# Fitting a minibinder to a helix-turn-helix transcriptional regulator

This site asks a binder to cover a patch of aliphatic and aromatic side chains while also meeting the polar groups and charged loop beside it. The target is a helix-turn-helix transcriptional regulator from Gammaproteobacteria, and the binder is a 78-residue minibinder.

Target sequence: MSQEKTIGLVYLITEKSPQSQLFADYLHDHTNCSISIYSPDVTIPSSPVEKLLILIDSDHISVEALPDWQEKLPEALTKVPLAAFNIRDMDHALEALSCAQLKGVFYRNESLEVFCKGIHALLDDELWMSRDLMARLILFYRKYQSNAFRPACGLTNREMEIISLLSAGSSNQQIADKLFVSEHTVKSHLYNIFRKINVHNRIQALNWIHQNLGPILPNIETARSLQRHR

Starting binder sequence: SPEDEQDRRDTQAAIDYLQRLAAESEDPEEAELIRQVIAALREAGRTNLRKAGKIARALLDGPNSFMIKQLALQTLQS

Folding the sequences together gives this model.
């Protein structure tokens, strides 16, 4: 009942179970934080607590679901640090980071001591990532600039793929052939892209691409990899 | 007492489950951790049956990560 002595609040996003409760009790005892468990399907409450951290159990929210989950967060929580745990490996971490604004990553085999240190660091508004992961993330930002830019322009992964082929000089028919769709479908996608980036024709679109996306856009292999999983 | 009988059954079920996991594990570090958890469950079964039953039920609830096994061991030994 002594909540005045805790140093912060942690929302643990996972299924309520004997295991998650045992984990929450351990975290409370070893971090001196209040721990609240919420299912991924439940709207989590805003809180006036100054130090709040959200921990996402990657066994219960897939990478594909992270963008929608994050968008459903109350406005008051959009600046709260997010971290993911039960991450399998660096590729999983990079994928999660491409889908959500995470400040920390905890691997599945993370020691409990390291986990607790990471919680304190994140509550102090620090990052919790390995040097290798941060290096890989920096290279991603340089190649794309799209993690910060993509939300601002609203382009889908498919639309980014088309814009990459457009910037490489592909005709509508060449784009259609490479993406296994009709030229009519490509034209439909291009009109949506033009509307989203507020241009009226192909020449204006190419200028926009040059000014806003620069040399990192032509990484066609990354875009095609995402499309191929259909 | 019926509560004691349930705690003993759950504790033994968790030990049996963990013995199968240890036999199947390809990771020596995980296998050693599992053996330590088994030993701790047996000791708690003799000295603090209520705690043993509680931890046993958490372990039986589903797949156990390495971190959950560490947690079980620390709790049983505290």
């Amino acid at each position: 009942m002594s909540q005045e002595k805790t140093i912060g609040l942690v929302y643990l996003i996972t299924e309520k179970s004997p295991q998650s409760q045992l984990f929450a009790d351990y975290l409370h005892d070893h971090t001196n934080c209040s721990i609240s468990i919420y299912s991924p399907d439940v709207t989590i409450p805003s809180s006036p607590v100054e130090k709040l951290l959200i921990l996402i159990d990657s066994d219960h929210i897939s990478v594909e679901a992270l963008p929608d989950w994050q968008e459903k967060l109350p406005e008051a929580l959009t600046k709260v640090p997010l971290a993911a745990f039960n991450i399998r490996d660096m590729d999983h971490a990079l994928e999660a980071l491409s889908c959500a604004q995470l400040k920390g990553v905890f691997y599945r085999n993370e020691s409990l001591e390291v986990f607790c240190k990471g919680i304190h660091a994140l509550l102090d508004d620090e990052l919790w990532m390995s040097r290798d992961l941060m290096a890989r993330l920096i290279l991603f930002y340089r190649k794309y600039q799209s993690n910060a830019f993509r939300p601002a322009c609203g382009l889908t992964n498919r639309e980014m793929e088309i814009i990459s082929l457009l910037s490489a000089g592909s005709s509508n028919q060449q784009i259609a052939d490479k993406l296994f769709v009709s030229e009519h479908t490509v034209k439909s996608h291009l009109y949506n892209i033009f509307r989203k980036i507020n241009v009226h024709n192909r020449i204006q679109a190419l200028n926009w691409i040059h000014q806003n996306l620069g040399p990192i856009l032509p990484n066609i292999e990354t875009a095609r990899s995402l499309q191929r999983h259909r | 007492s019926p509560e004691d009988e349930q705690d003993r059954r759950d504790t033994q079920a968790a030990i049996d489950y963990l013995q199968r996991l240890a036999a199947e594990s390809e990771d020596p570090e995980e296998a050693e951790l599992i053996r330590q958890v088994i030993a701790a469950l047996r000791e708690a079964g003799r000295t603090n049956l209520r705690k043993a039953g509680k931890i046993a039920r958490a372990l039986l609830d589903g797949p156990n990560s390495f971190m959950i096994k560490q947690l079980a061991l620390q709790t049983l030994q505290s």

Every verdict on binding, like every structure, comes from computation and not from measurement.

The binder's helix 3 lies against target Pro18 and Leu22, and the following loop hydrogen-bonds to target Gln19. Helix 4 covers the target's nonpolar patch of Leu22, Phe23, Tyr26, Leu112 and Phe115. Each trial mutates the working design, meaning the best design so far, and is compared with it.

## Helix 3 beside target Pro18 and Leu22

Trial 1 makes A58Q/D61I. Both binder residues rest on target Pro18, and the Ala58 backbone also hydrogen-bonds to target Gln19. As modelled, the pair is a loss for binding. The variant has no reliable placement on the target, so its contacts are unknown. Crowding around Pro18 is plausible, but neither mutation can be singled out.

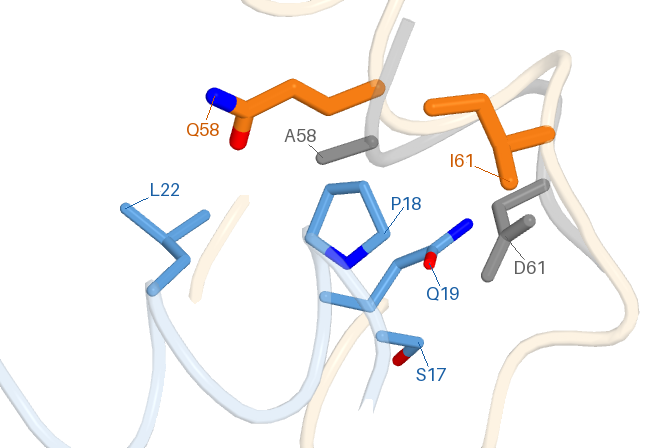
A58Q/D61I, with old side chains in gray, new ones in orange, and target Ser17, Pro18, Gln19 and Leu22 in blue. Here and below, any dashes link polar atoms that lie close in one sampled model; the text follows the consensus of the predictions, so the two can differ.

Trial 2 makes I55F/D61W, where binder Ile55 touches target Leu22 and binder Asp61 touches target Pro18. In this variant, the predicted association is weaker than in the working design. The model settles on no trustworthy arrangement, perhaps because one or both aromatic rings need more room than this face offers.

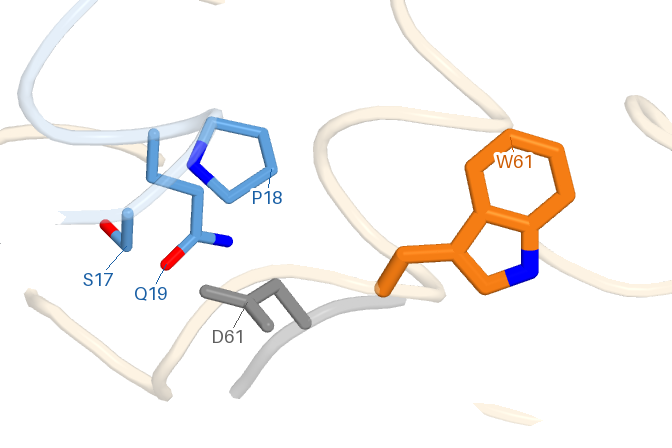
D61W near target Ser17, Pro18 and Gln19.

## The nonpolar patch and its Gln19 edge

Trial 3, L71E, changes the helix 4 leucine that sits among target Leu22, Phe23, Tyr26 and Leu112. For binding to the target, L71E is predicted to be harmful. The bound geometry is uncertain, but a carboxylate here would probably shed its water with no opposite charge to compensate.

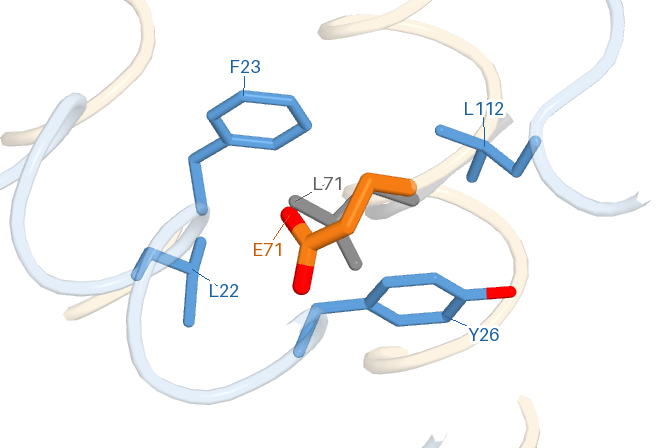
L71E among target Leu22, Phe23, Tyr26 and Leu112.

Trial 4 makes D61L alone, replacing the aspartate that meets target Pro18 at the end of helix 3. The thing to know about D61L is that it weakens the computed interaction. No dependable pose emerges. Together with the isoleucine and tryptophan variants, this suggests that nonpolar bulk suits position 61 poorly, despite the proline ring opposite.

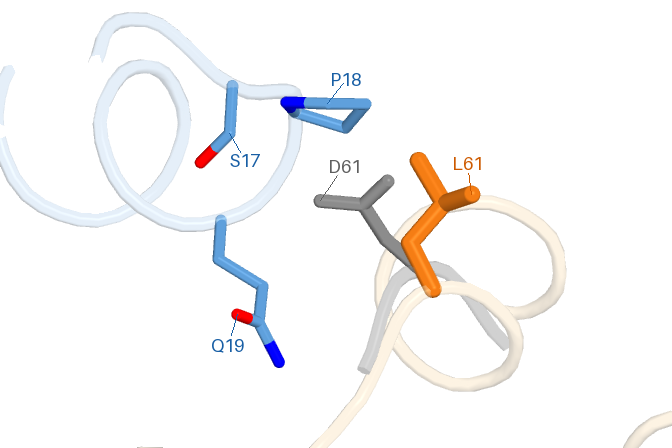
D61L beside target Ser17, Pro18 and Gln19.

Trial 5 makes I68R/L71R in helix 4. Binder Ile68 only grazes target Gln19, whereas Leu71 lies in the nonpolar patch. The prediction counts this pair as a loss for binding, and leaves the binder's position unresolved. Burying a charge at position 71 would explain both this result and L71E, although Arg68 may contribute.

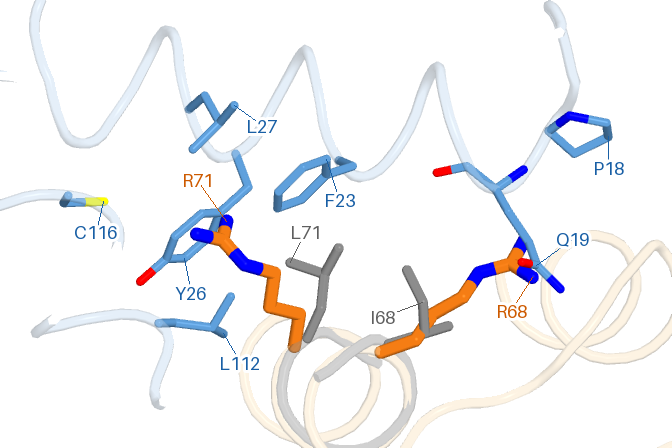
I68R/L71R laid onto the earlier design's pose, near target Gln19, Phe23, Tyr26 and Leu112.

Trial 6, G62L, adds a side chain to the loop glycine whose backbone hydrogen-bonds to target Gln19. In the G62L variant, binding is expected to be weaker than in the working design, which is still the starting sequence. New contacts cannot be assigned with confidence. Glycine allows backbone angles that leucine resists, and the turn out of helix 3 may need them.

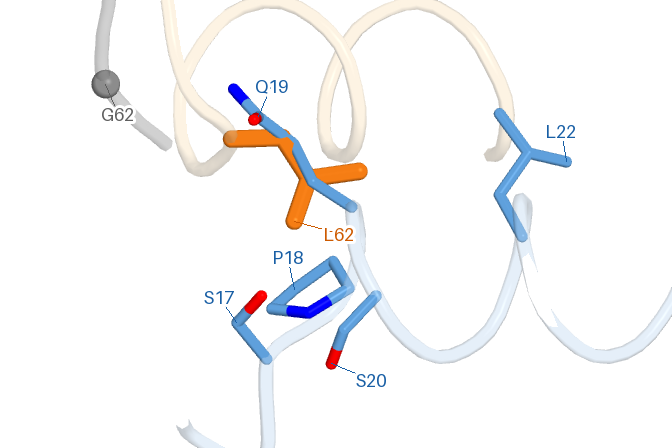
G62L superimposed on the earlier design's pose, with target Pro18, Gln19, Ser20 and Leu22.

Trial 7 makes D61S/M67I. Binder Asp61 touches target Pro18, while Met67 in helix 4 reaches target Phe23, Leu112 and Phe115. For predicted binding, the pair is beneficial, and this variant becomes the working design. Ser61 keeps the Pro18 contact, Ile67 leans on Phe23, and binder Gln70 gains a hydrogen bond to the backbone of target Glu110. Shorter side chains may let the helices seat more closely, though the credit cannot be divided between them.

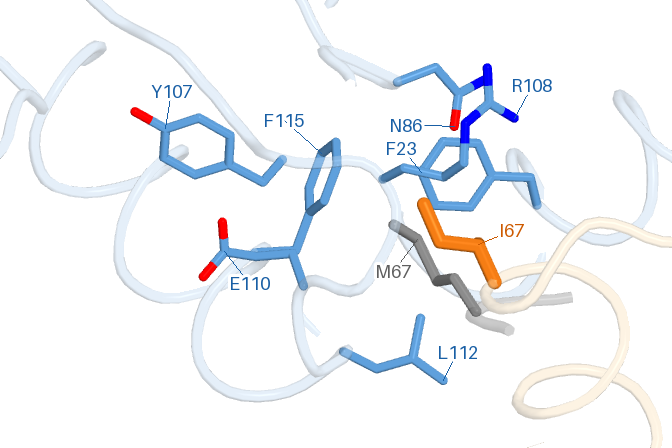
M67I with target Phe23, Glu110, Leu112 and Phe115.

Trial 8, L71V, shortens the binder side chain facing target Leu22, Phe23, Tyr26 and Leu112. The main point about L71V is that it greatly strengthens the modelled interaction, so it is carried forward. Valine keeps the same partners. Elsewhere, binder Leu59 gains a backbone hydrogen bond to target Gln19, and binder Phe66 reaches target Arg108. A compact nonpolar residue probably fills this spot while letting its neighbours settle against the target.

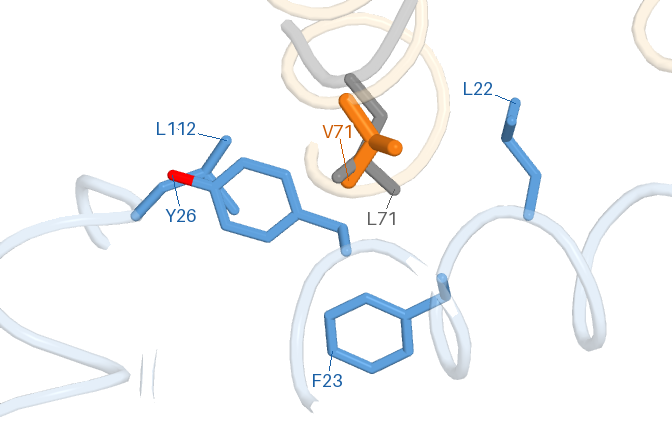
L71V facing target Leu22, Phe23, Tyr26 and Leu112.

## Helix 3 and the connecting loop

Trial 9, I55N, puts an amide in place of the helix 3 isoleucine lying against target Leu22. By the model's account, I55N is a loss for binding. Asn55 hardly reaches Leu22, and although binder Ala58 now contacts that leucine, binder Leu59 loses its hydrogen bond to target Gln19. A short polar side chain is likely a poor cover for a leucine.

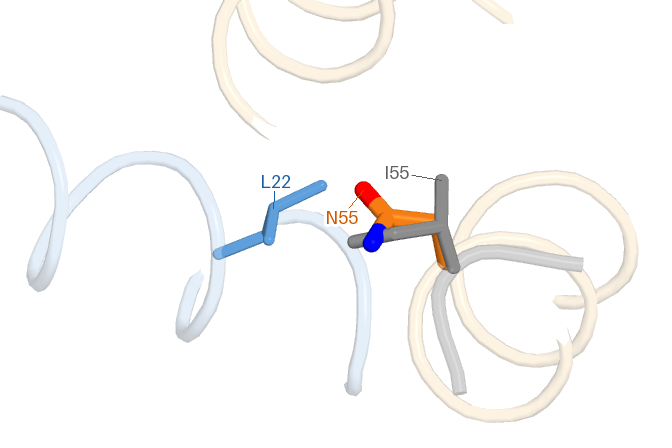
I55N opposite target Leu22.

Trial 10, P63T, changes a loop proline that only brushes target Gln19 in the working design. In the P63T variant, predicted binding is about as strong as before, and proline stays. Threonine makes the same glancing contact, which suggests that the proline ring is not essential here.

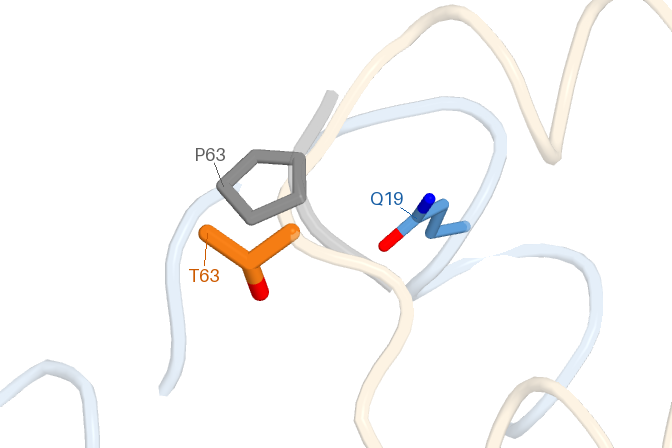
P63T next to target Gln19.

Trial 11 makes I55M/P63L, altering both the binder's contact with target Leu22 and its light touch on target Gln19. For binding to the target, the combination is computed to be harmful. Met55 still meets Leu22 and the Leu63 backbone hydrogen-bonds to Gln19, but binder Ala58 no longer rests on target Pro18. Helix 3 may have shifted, and either mutation could be responsible.

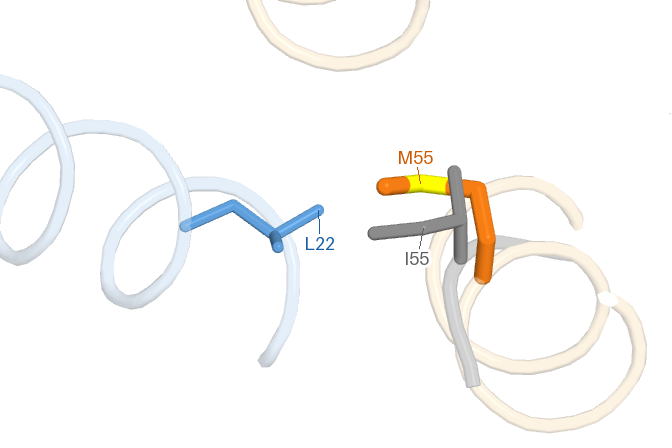
I55M beside target Leu22.

## Helix 4 between target Tyr26 and Asn109

Trial 12, Q74A, trims a binder glutamine that hydrogen-bonds to target Tyr26 and lies against both that ring and target Leu112. The thing to know about Q74A is that it strengthens the predicted interaction, and it joins the working design. Ala74 touches only Tyr26, while binder Leu59 and Asn64 lose hydrogen bonds to target Gln19. These contact changes do not explain the gain. Alanine's strong preference for helices, or its small size, may help.

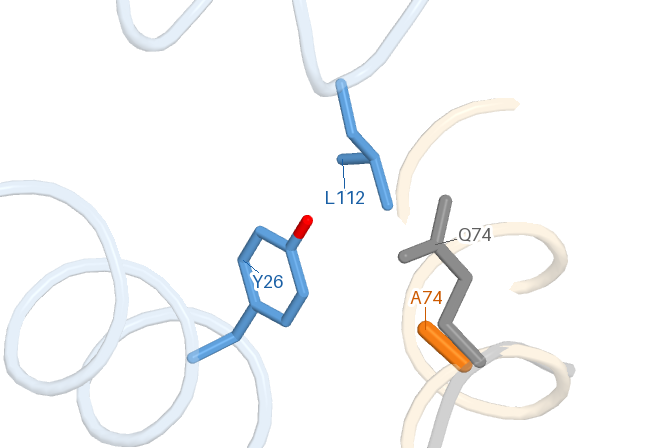
Q74A with target Tyr26 and Leu112.

Trial 13, A74L, enlarges the same binder position, where alanine touches target Tyr26. As computed, A74L is a loss for binding. Leucine also lies against Tyr26 but picks up no other partner. Since alanine outperforms both glutamine and leucine, size may matter more than polarity here.

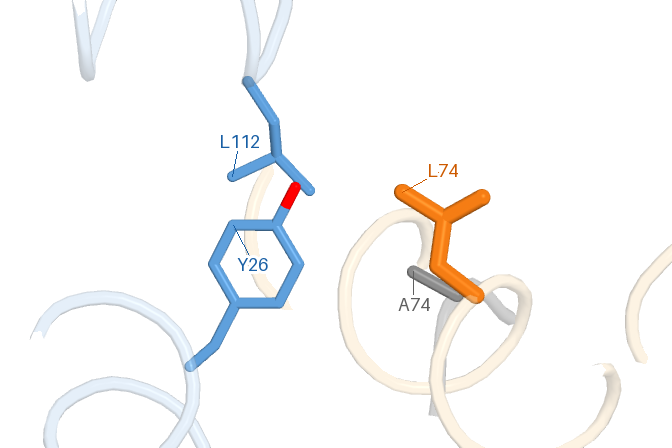
A74L with target Tyr26 and Leu112.

Trial 14, F66H, swaps the binder ring that rests on Asn109 in the target's loop. In the F66H variant, modelled binding roughly matches the working design, which keeps phenylalanine. His66 contacts target Arg108 as well as Asn109. At target Gln19, binder Asn64 gains a hydrogen bond and binder Pro63 loses one. This polar rim appears to accept either ring.

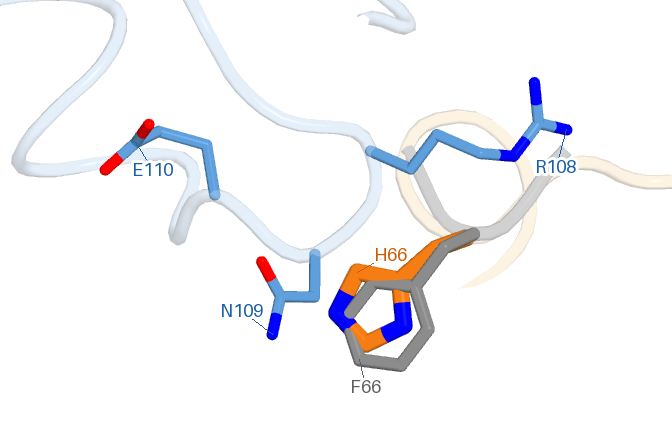
F66H alongside target Arg108, Asn109 and Glu110.

Trial 15, V71M, lengthens the binder residue nestled among target Leu22, Phe23, Tyr26 and Leu112. For predicted binding, V71M is severely harmful, and valine stays. Met71 reaches target Phe115 but leaves Leu22. Binder Ile55 also parts from Leu22, Ala74 from Tyr26, and Ala58 loses its hydrogen bond to target Gln19. A new salt bridge from binder Lys54 to target Asp25, and hydrogen bonds from binder Ser61 and Asn64 to Gln19, do not compensate. The longer side chain probably displaces the binder, consistent with valine's advantage over leucine.

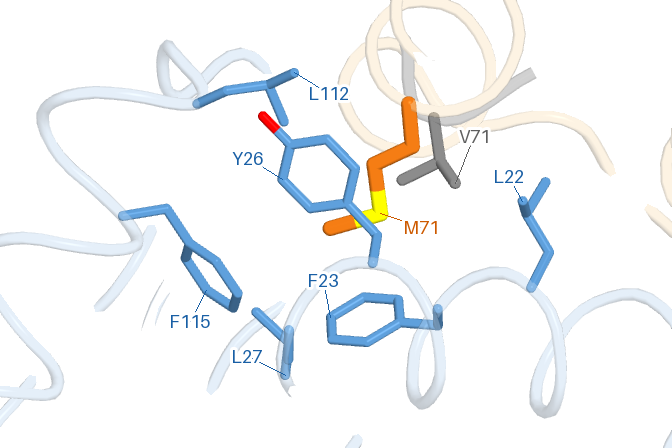
V71M among target Leu22, Phe23, Tyr26, Leu112 and Phe115.

## The whole interface

The best design overall carries D61S/M67I/L71V/Q74A. It is predicted to bind far better than the start, and its interface is modelled with confidence.

Final binder sequence: SPEDEQDRRDTQAAIDYLQRLAAESEDPEEAELIRQVIAALREAGRTNLRKAGKIARALLSGPNSFIIKQVALATLQS

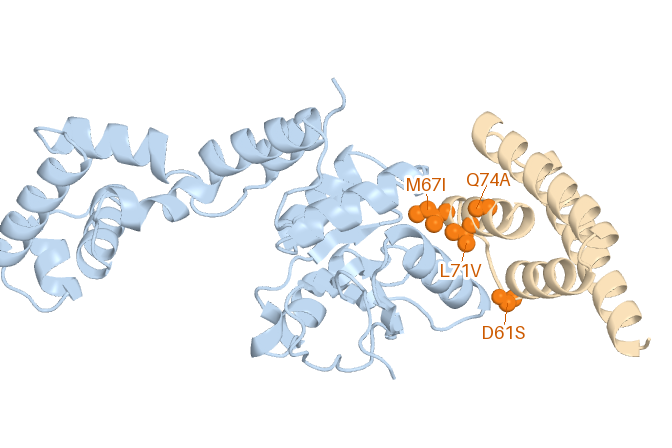
The final complex, with the target in pale blue, the binder in pale orange, and side chains that differ from the start as orange spheres.

The predictions favor compact nonpolar side chains where helix 4 crosses the target's patch. The clearest preference is for valine at binder position 71, against target Leu22, Phe23, Tyr26 and Leu112, followed by alanine at 74 beside Tyr26. Isoleucine at 67, on target Phe23 and Phe115, and serine at 61, on target Pro18, are supported only as a pair.

Around this core, the predictions favor keeping binder Ile55 over target Leu22 and Gly62 in the turn. The backbones of binder Ala58, Gly62 and Pro63 hydrogen-bond to target Gln19, while binder Gln70, itself untested, bonds to the backbone of target Glu110 and Leu112. Position 63 tolerates threonine and position 66 histidine.

The changes to avoid are charge or extra length at binder position 71, larger residues at 62 or 74, nonpolar bulk at 61, and a short polar side chain at 55. In these models, a close nonpolar fit appears to count for more than added hydrogen bonds.